# Fitting a minibinder to a CHY-type domain

How can a small helical protein grip a surface that mixes oily side chains with charges and exposed backbone? This site, on a CHY-type domain-containing protein from Debaryomycetaceae, poses that problem. Its nonpolar groups favor burial, while any polar group that loses its water needs a new partner.

Target: MSDSPKIISTQQVISPDLTLKGQLVDKHSRCIHYHTTIDIIALKYKCCQTYYPCFQCHQELTNHKVEKYNLTDLESIKVVLCGECYNELLFDEYKNNQMKCVYCHHEFNPGCSLHYDLYFDI

Starting binder, 70 residues: GSRENRERLYKLMEKFFKKYPEYKEKFIEFFKKKGIKATTARELGKNFLKNAQDIPMKLFSKFEKFLMSQ

Modelled complex:
């Protein structure tokens, strides 16, 4: 894709209990900031209990202080959304499967691992 | 684990500053205004992770985009 993508919405209701927010450019959790084939995850923020594709999306669409799930929370709370299959993952399921979704096997961008501290209190 | 990922980030910040030398001065100056003395890539990287919410978006996004392209 050589053209700049366009934002199609700032919210996607995936199911009654699952909403994705962001500067979304498709229905697979790609945003205006990151939209390669492997940019397909969203991360859940404790402060608003809502999924966003990236830190920039969260900061652009909210005005509250970032609060992060801690290690104890991460044992039982799902915090990663796969934008390909819409399954939610525990942090360990996301981290420990060679950067692929445990359910649909779609590849994830490994670059997110370089700054997990932005998302989680670990 | 997390420690290894942080060490990789610090090395990538050094590489980032070689590619975009003006950004090292920008990060140093931003942290100085916050009362934080950070001048090496390692110190700047640690403070990038600690203070991400406070970093001006233009400065934050340049380095994050570099990280996500690696």
């Amino acid at each position: 894709m050589s053209d700049s993508p366009k934002i199609i919405s700032t919210q996607q209701v995936i199911s009654p209990d699952l909403t994705l927010k962001g500067q979304l450019v498709d229905k697979h959790s790609r945003c205006i900031h990151y939209h390669t084939t492997i940019d397909i995850i969203a991360l859940k923020y404790k402060c608003c209990q809502t999924y966003y594709p990236c830190f920039q999306c969260h900061q652009e669409l909210t005005n509250h202080k970032v609060e992060k799930y801690n290690l104890t929370d991460l044992e039982s709370i799902k915090v990663v959304l796969c934008g390909e299959c819409y399954n939610e993952l525990l942090f360990d399921e996301y981290k420990n499967n060679q950067m692929k979704c445990v359910y649909c096997h779609h590849e994830f961008n490994p670059g997110c691992s370089l700054h997990y501290d932005l998302y989680f209190d670990i | 684990g997390s420690r290894e990922n942080r060490e990789r980030l610090y090395k990538l910040m050094e590489k980032f500053f070689k590619k975009y030398p003006e950004y090292k001065e920008k990060f140093i100056e931003f942290f100085k205004k916050k009362g934080i003395k950070a001048t090496t890539a390692r110190e700047l990287g640690k403070n990038f992770l600690k203070n991400a919410q406070d970093i001006p978006m233009k400065l934050f996004s340049k380095f994050e985009k570099f990280l996500m392209s690696q």

Structures and outcomes here are computed, not measured, with each swap's effect inferred from a model's assessment of the interface. Every trial changes one binder residue in the baseline, the best design so far.

## Trial 1: F48L

Phe48, in helix 3, only grazes the target's Leu118. What happens with the smaller leucine?

Prediction: The swap is severely damaging. Leu48 still grazes Leu118, but binder Leu49 and Phe60 lose their packing against target His115 and Gln56, respectively, while other contacts form. The aromatic ring may help hold the binder's helices in position.

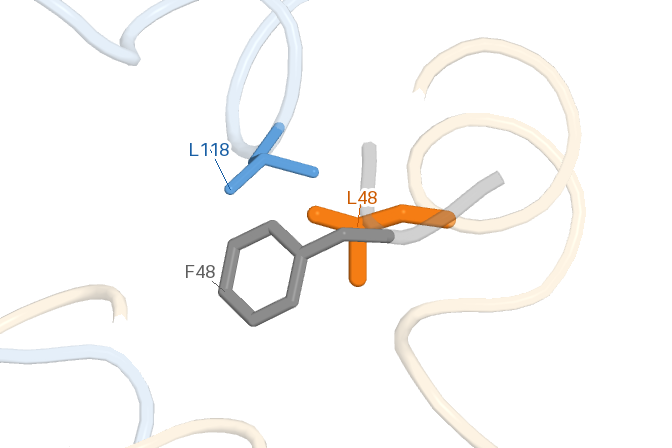
F48L beside target Leu118, with the old side chain gray, the new one orange and target residues blue. In every panel, a dashed line is a polar contact in that particular model; the discussion ignores those that don't recur across predictions.

## Trial 2: N5R

Asn5, in helix 1, hydrogen-bonds to the backbone of target Ser113. How does a long, positive arginine compare?

Prediction: This is a poorer predicted binder. Arg5 gives up that bond, packs against target Tyr116 and Ile122, forms a salt bridge with Asp117 and bonds to the Ile122 backbone. Binder Arg6 already uses those last two partners, so the arginines may compete.

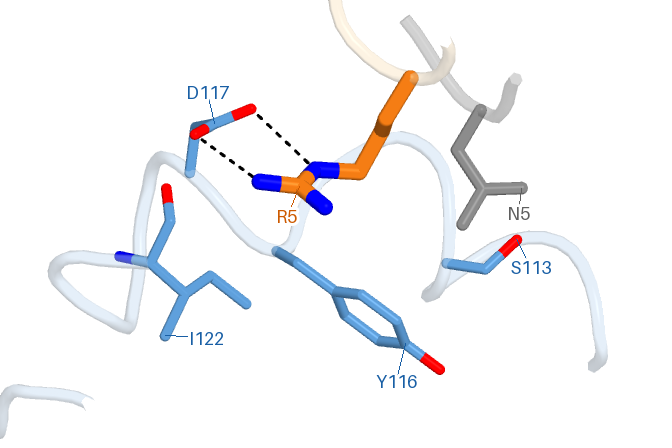
N5R with target Ser113, Tyr116, Asp117 and Ile122.

## Trial 3: M68V

Met68, in helix 4, lies against target Tyr34, Asn109, Gly111 and Cys112, and its backbone hydrogen-bonds to Asn109. What does valine do here?

Prediction: By the model, the design is much less likely to bind. Of those partners, Val68 keeps only Tyr34. A short, branched side chain probably cannot span the patch that flexible methionine covers.

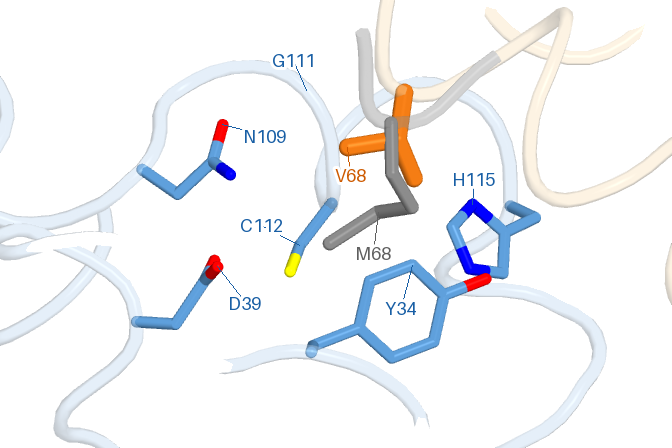
M68V with target Tyr34, Asn109, Gly111 and Cys112.

## Trial 4: R8M

Arg8, in helix 1, rests on target Leu114. What follows if it becomes methionine?

Prediction: The swap is advantageous and enters the baseline. Met8 keeps the Leu114 contact, and binder Lys65 now meets target Tyr34. Methionine likely suits the leucine because it offers a long nonpolar surface with no charge to keep hydrated.

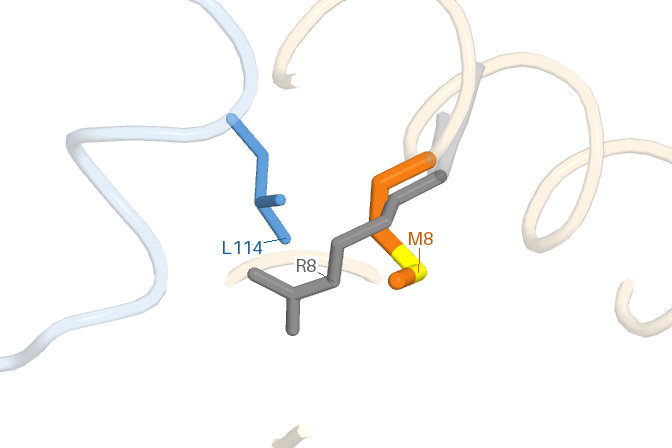
R8M beside target Leu114.

## Trial 5: N5S

Asn5 still bonds to the target's Ser113 backbone. How does the shorter, polar serine fare?

Prediction: Binding becomes less likely, by the model. Ser5 retains the bond, but binder Ala52 loses target Leu118, and binder Gln53 loses target His64 and Lys65. The bond alone seems insufficient, and asparagine's reach may help set the binder's angle.

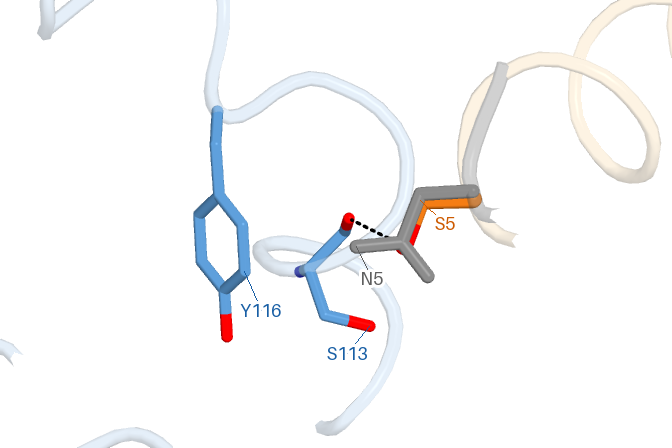
N5S with target Ser113 and Tyr116.

## Trial 6: E64Q

Glu64, in helix 4, hydrogen-bonds to target Tyr34, Gln56 and His115, also packing against the two rings. What is the effect of glutamine, similar in shape but neutral?

Prediction: The swap is highly damaging, and the model finds no reliable placement for the binder. Glutamine replaces an accepting oxygen with a donating amide nitrogen, so this polar cluster may need the carboxylate's charge or its two acceptors.

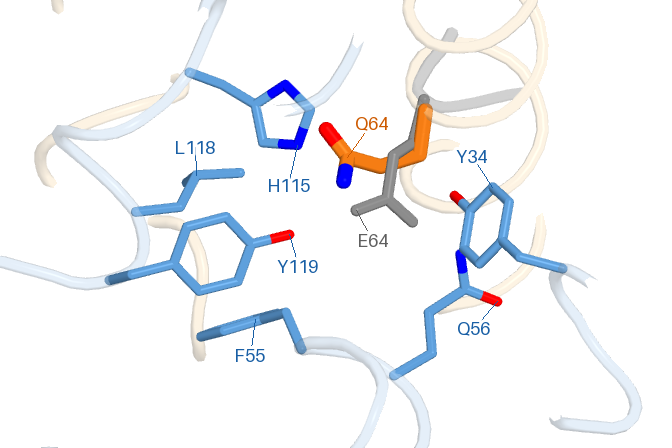
E64Q with target residues including Tyr34, Gln56 and His115.

## Trial 7: E64R

Glu64 engages target Tyr34, Gln56 and His115 with a negative side chain. What if positive arginine takes its place?

Prediction: The result is a far poorer predicted binder, with no trustworthy bound arrangement. Arginine is bulkier and donates hydrogen bonds, a likely mismatch where glutamate accepts them.

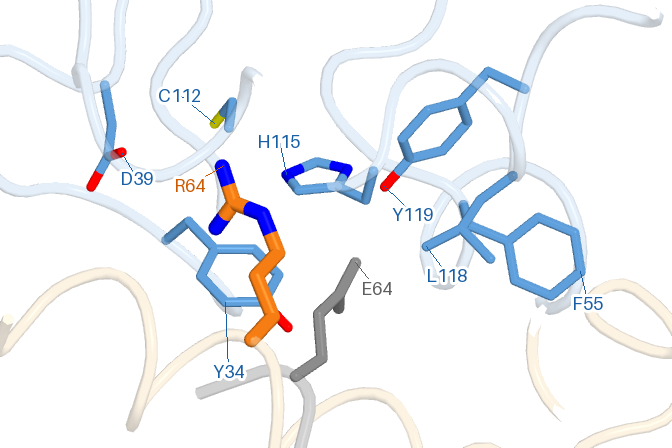
E64R with target residues including Tyr34, Asp39 and His115.

## Trial 8: F48M

Phe48 makes only glancing contact with target Leu118. How does flexible methionine perform there?

Prediction: Here the damage is large. Met48 has no lasting target contact, and binder Asn5, Met8 and Leu49 lose target Ser113, Leu114 and His115, respectively. Together with the leucine result, this suggests that the ring supports the binder's shape in a way hydrophobicity alone cannot.

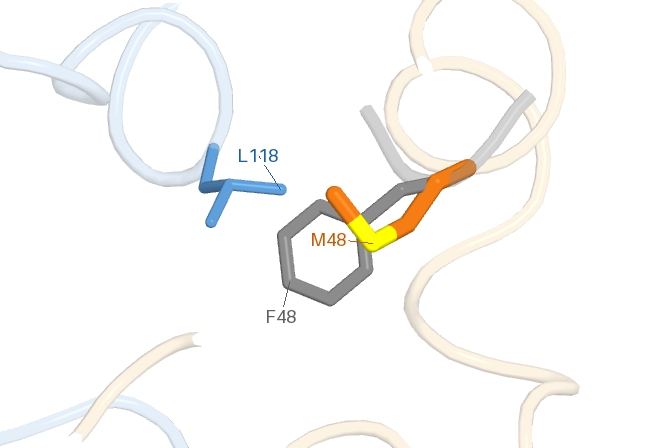
F48M beside target Leu118.

## Trial 9: E64T

Glu64 reaches target Tyr34, Gln56 and His115. What happens when threonine offers a hydroxyl instead?

Prediction: The design is far less likely to bind, and the model cannot settle on its position. Threonine is short and uncharged, so it probably cannot bridge the three partners.

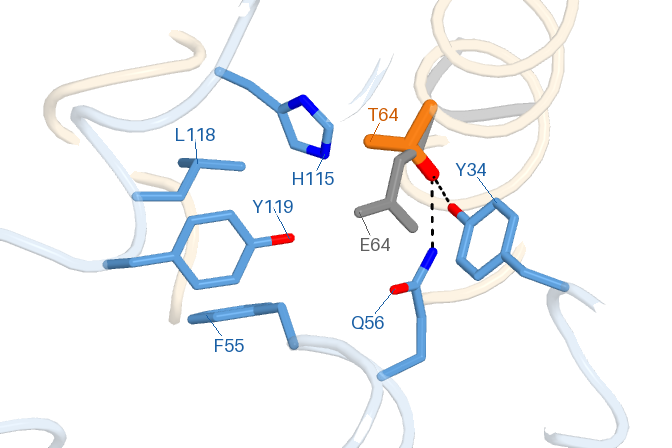
E64T with target residues including Tyr34, Gln56 and His115.

## Trial 10: L67I

Leu67, in helix 4, sits against target Leu114 and His115. What comes of moving its branch point to make isoleucine?

Prediction: This is a better predicted binder and becomes the baseline, with Met8 retained. Ile67 merely brushes target Gly111, while binder Leu9 now packs against target Leu114. The helices may settle more comfortably around that leucine, though the contacts do not clearly explain the gain.

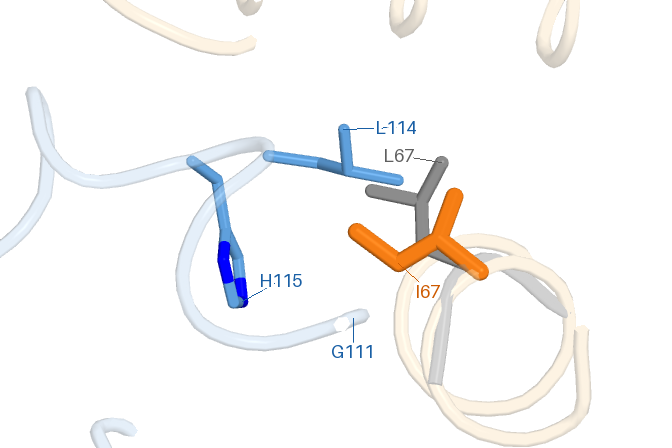
L67I with target Gly111, Leu114 and His115.

## Trial 11: N5F

Asn5 supplies a hydrogen bond to the backbone of target Ser113. How does an aromatic ring compare?

Prediction: Phenylalanine is strongly damaging. It packs against target Tyr116, but its ring cannot make the bond, and binder Leu9, Leu49 and Ala52 each lose a contact. With arginine and serine also poorer, this position appears to favor asparagine's combination of size and polarity.

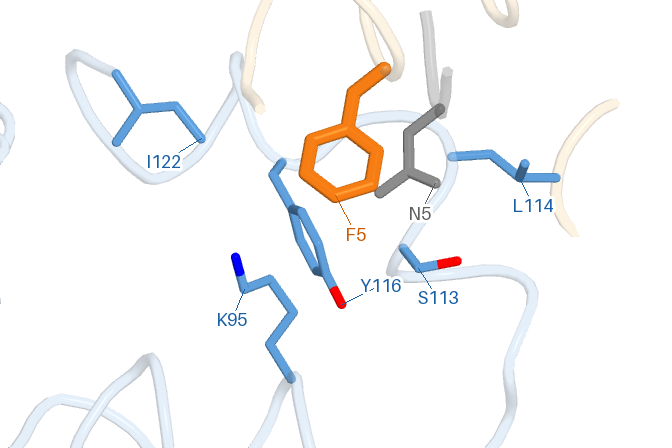
N5F with target residues including Ser113, Tyr116 and Ile122.

## Trial 12: Q53Y

Gln53, in helix 3, touches target Val66 and hydrogen-bonds to its backbone. What does the larger tyrosine bring?

Prediction: It gives a poorer predicted binder. Tyr53 lies against target Phe55, Gln59, Val66 and Lys68, and bonds to the Leu118 backbone instead of Val66's. The broader contact may not repay the loss of a well-placed amide bond to that loop.

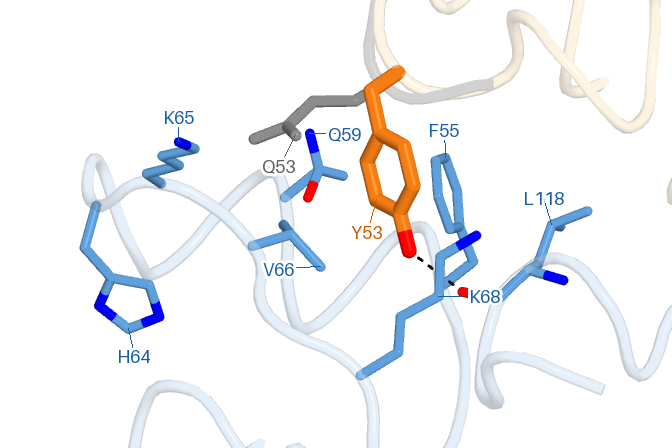
Q53Y with target residues including Phe55, Gln59, Val66, Lys68 and Leu118.

## Trial 13: F17L

Phe17, in helix 1, has no persistent contact with the target. What changes with leucine?

Prediction: The swap is tolerated, with about the same result, and the baseline keeps Phe17. Leu17 also stays clear of the target, although binder Leu9 loses target Leu114. Either hydrophobic side chain presumably serves the fold here.

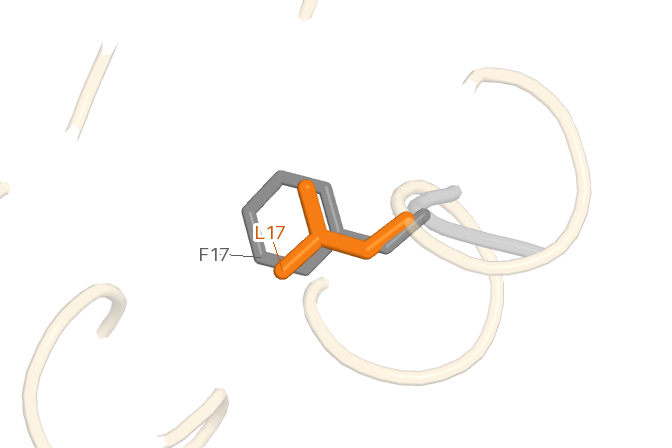
F17L, with no target residue close enough to be drawn.

## Trial 14: R6M

Arg6, in helix 1, forms a salt bridge with target Asp117 and hydrogen-bonds to the Ile122 backbone. What is the effect of methionine?

Prediction: By the model, binding is much less likely. Met6 only skims Asp117 and makes neither polar interaction. The swap that helped at position 8 probably hurts here because this arginine's charged tip has partners.

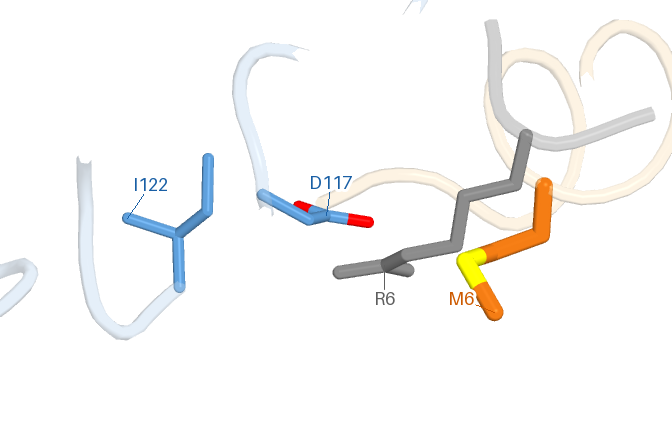
R6M with target Asp117 and Ile122.

## Trial 15: L49W

Leu49, in helix 3, nestles against target His115 and Asp117. How does tryptophan fare in that space?

Prediction: It is severely damaging, leaving no dependable model of the complex. The large, rigid indole probably does not fit where the two proteins meet closely.

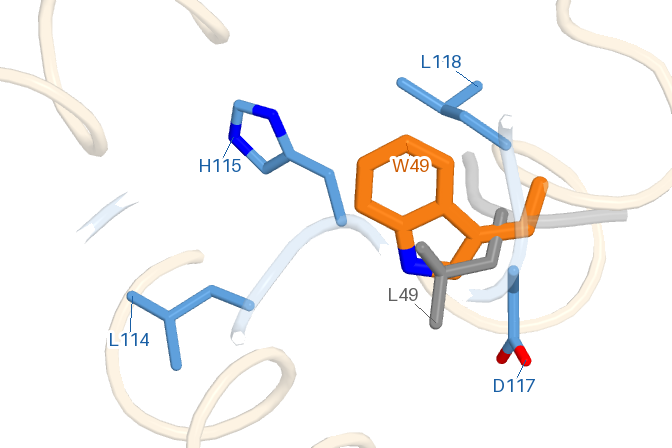
L49W with target Leu114, His115, Asp117 and Leu118.

## Trial 16: E64K

Glu64 hydrogen-bonds to target Tyr34, Gln56 and His115. What about lysine, with its flexible chain and positive tip?

Prediction: This is a much poorer predicted binder, whose placement remains uncertain. Like glutamine, arginine and threonine, lysine lacks the carboxylate that this cluster appears to need.

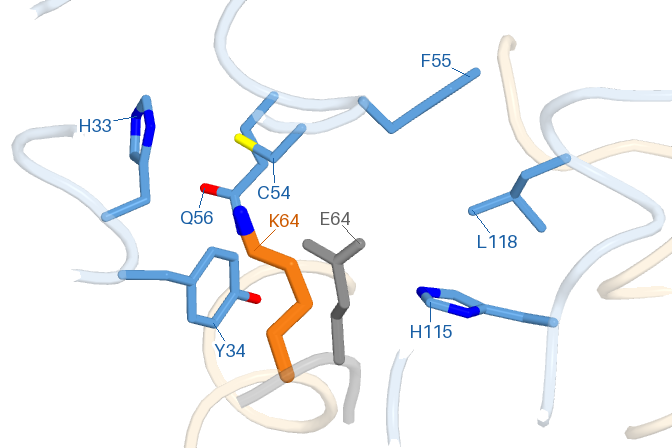
E64K laid onto the baseline's pose, with target residues including Tyr34, Gln56 and His115.

## The resulting design

The best design carries R8M and L67I. It is a better predicted binder than the start, and the model is confident in its interface.

Final binder: GSRENREMLYKLMEKFFKKYPEYKEKFIEFFKKKGIKATTARELGKNFLKNAQDIPMKLFSKFEKFIMSQ

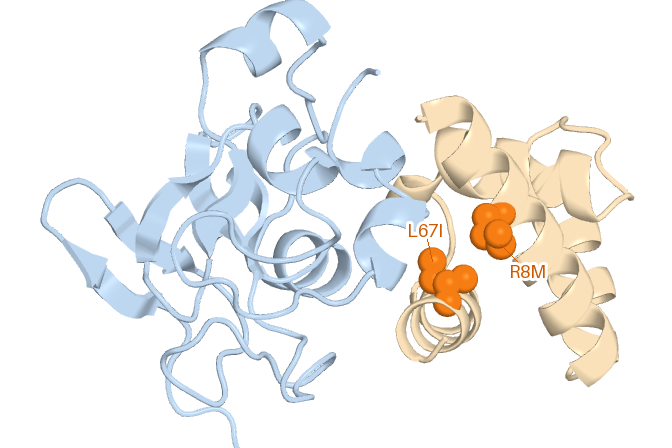
The final complex, with the target pale blue, the binder pale orange and the changed side chains as orange spheres.

## What this target wants

The predictions favor three polar anchors on the binder: glutamate at 64 for target Tyr34, Gln56 and His115; arginine at 6 for target Asp117 and the Ile122 backbone; and asparagine at 5 for the target's Ser113 backbone. Glutamine at 53, bonded to the target's Val66 backbone, is preferred to tyrosine.

Around these, the model favors nonpolar side chains of the appropriate shape: methionine at 8 against target Leu114, leucine at 49 against target His115, a long methionine at 68 and isoleucine at 67. Phenylalanine is preferred at 48 despite its slight contact. Binder Ala52, Met57 and Phe60 cover the target's Phe55, Gln56, Gln59 and Leu118, but go untested.

The predictions argue against removing the charges at 6 and 64, shrinking 48 or 68, and adding bulk at 5, 49 or 53. Extra contacts at the swapped position do not by themselves make a better predicted binder.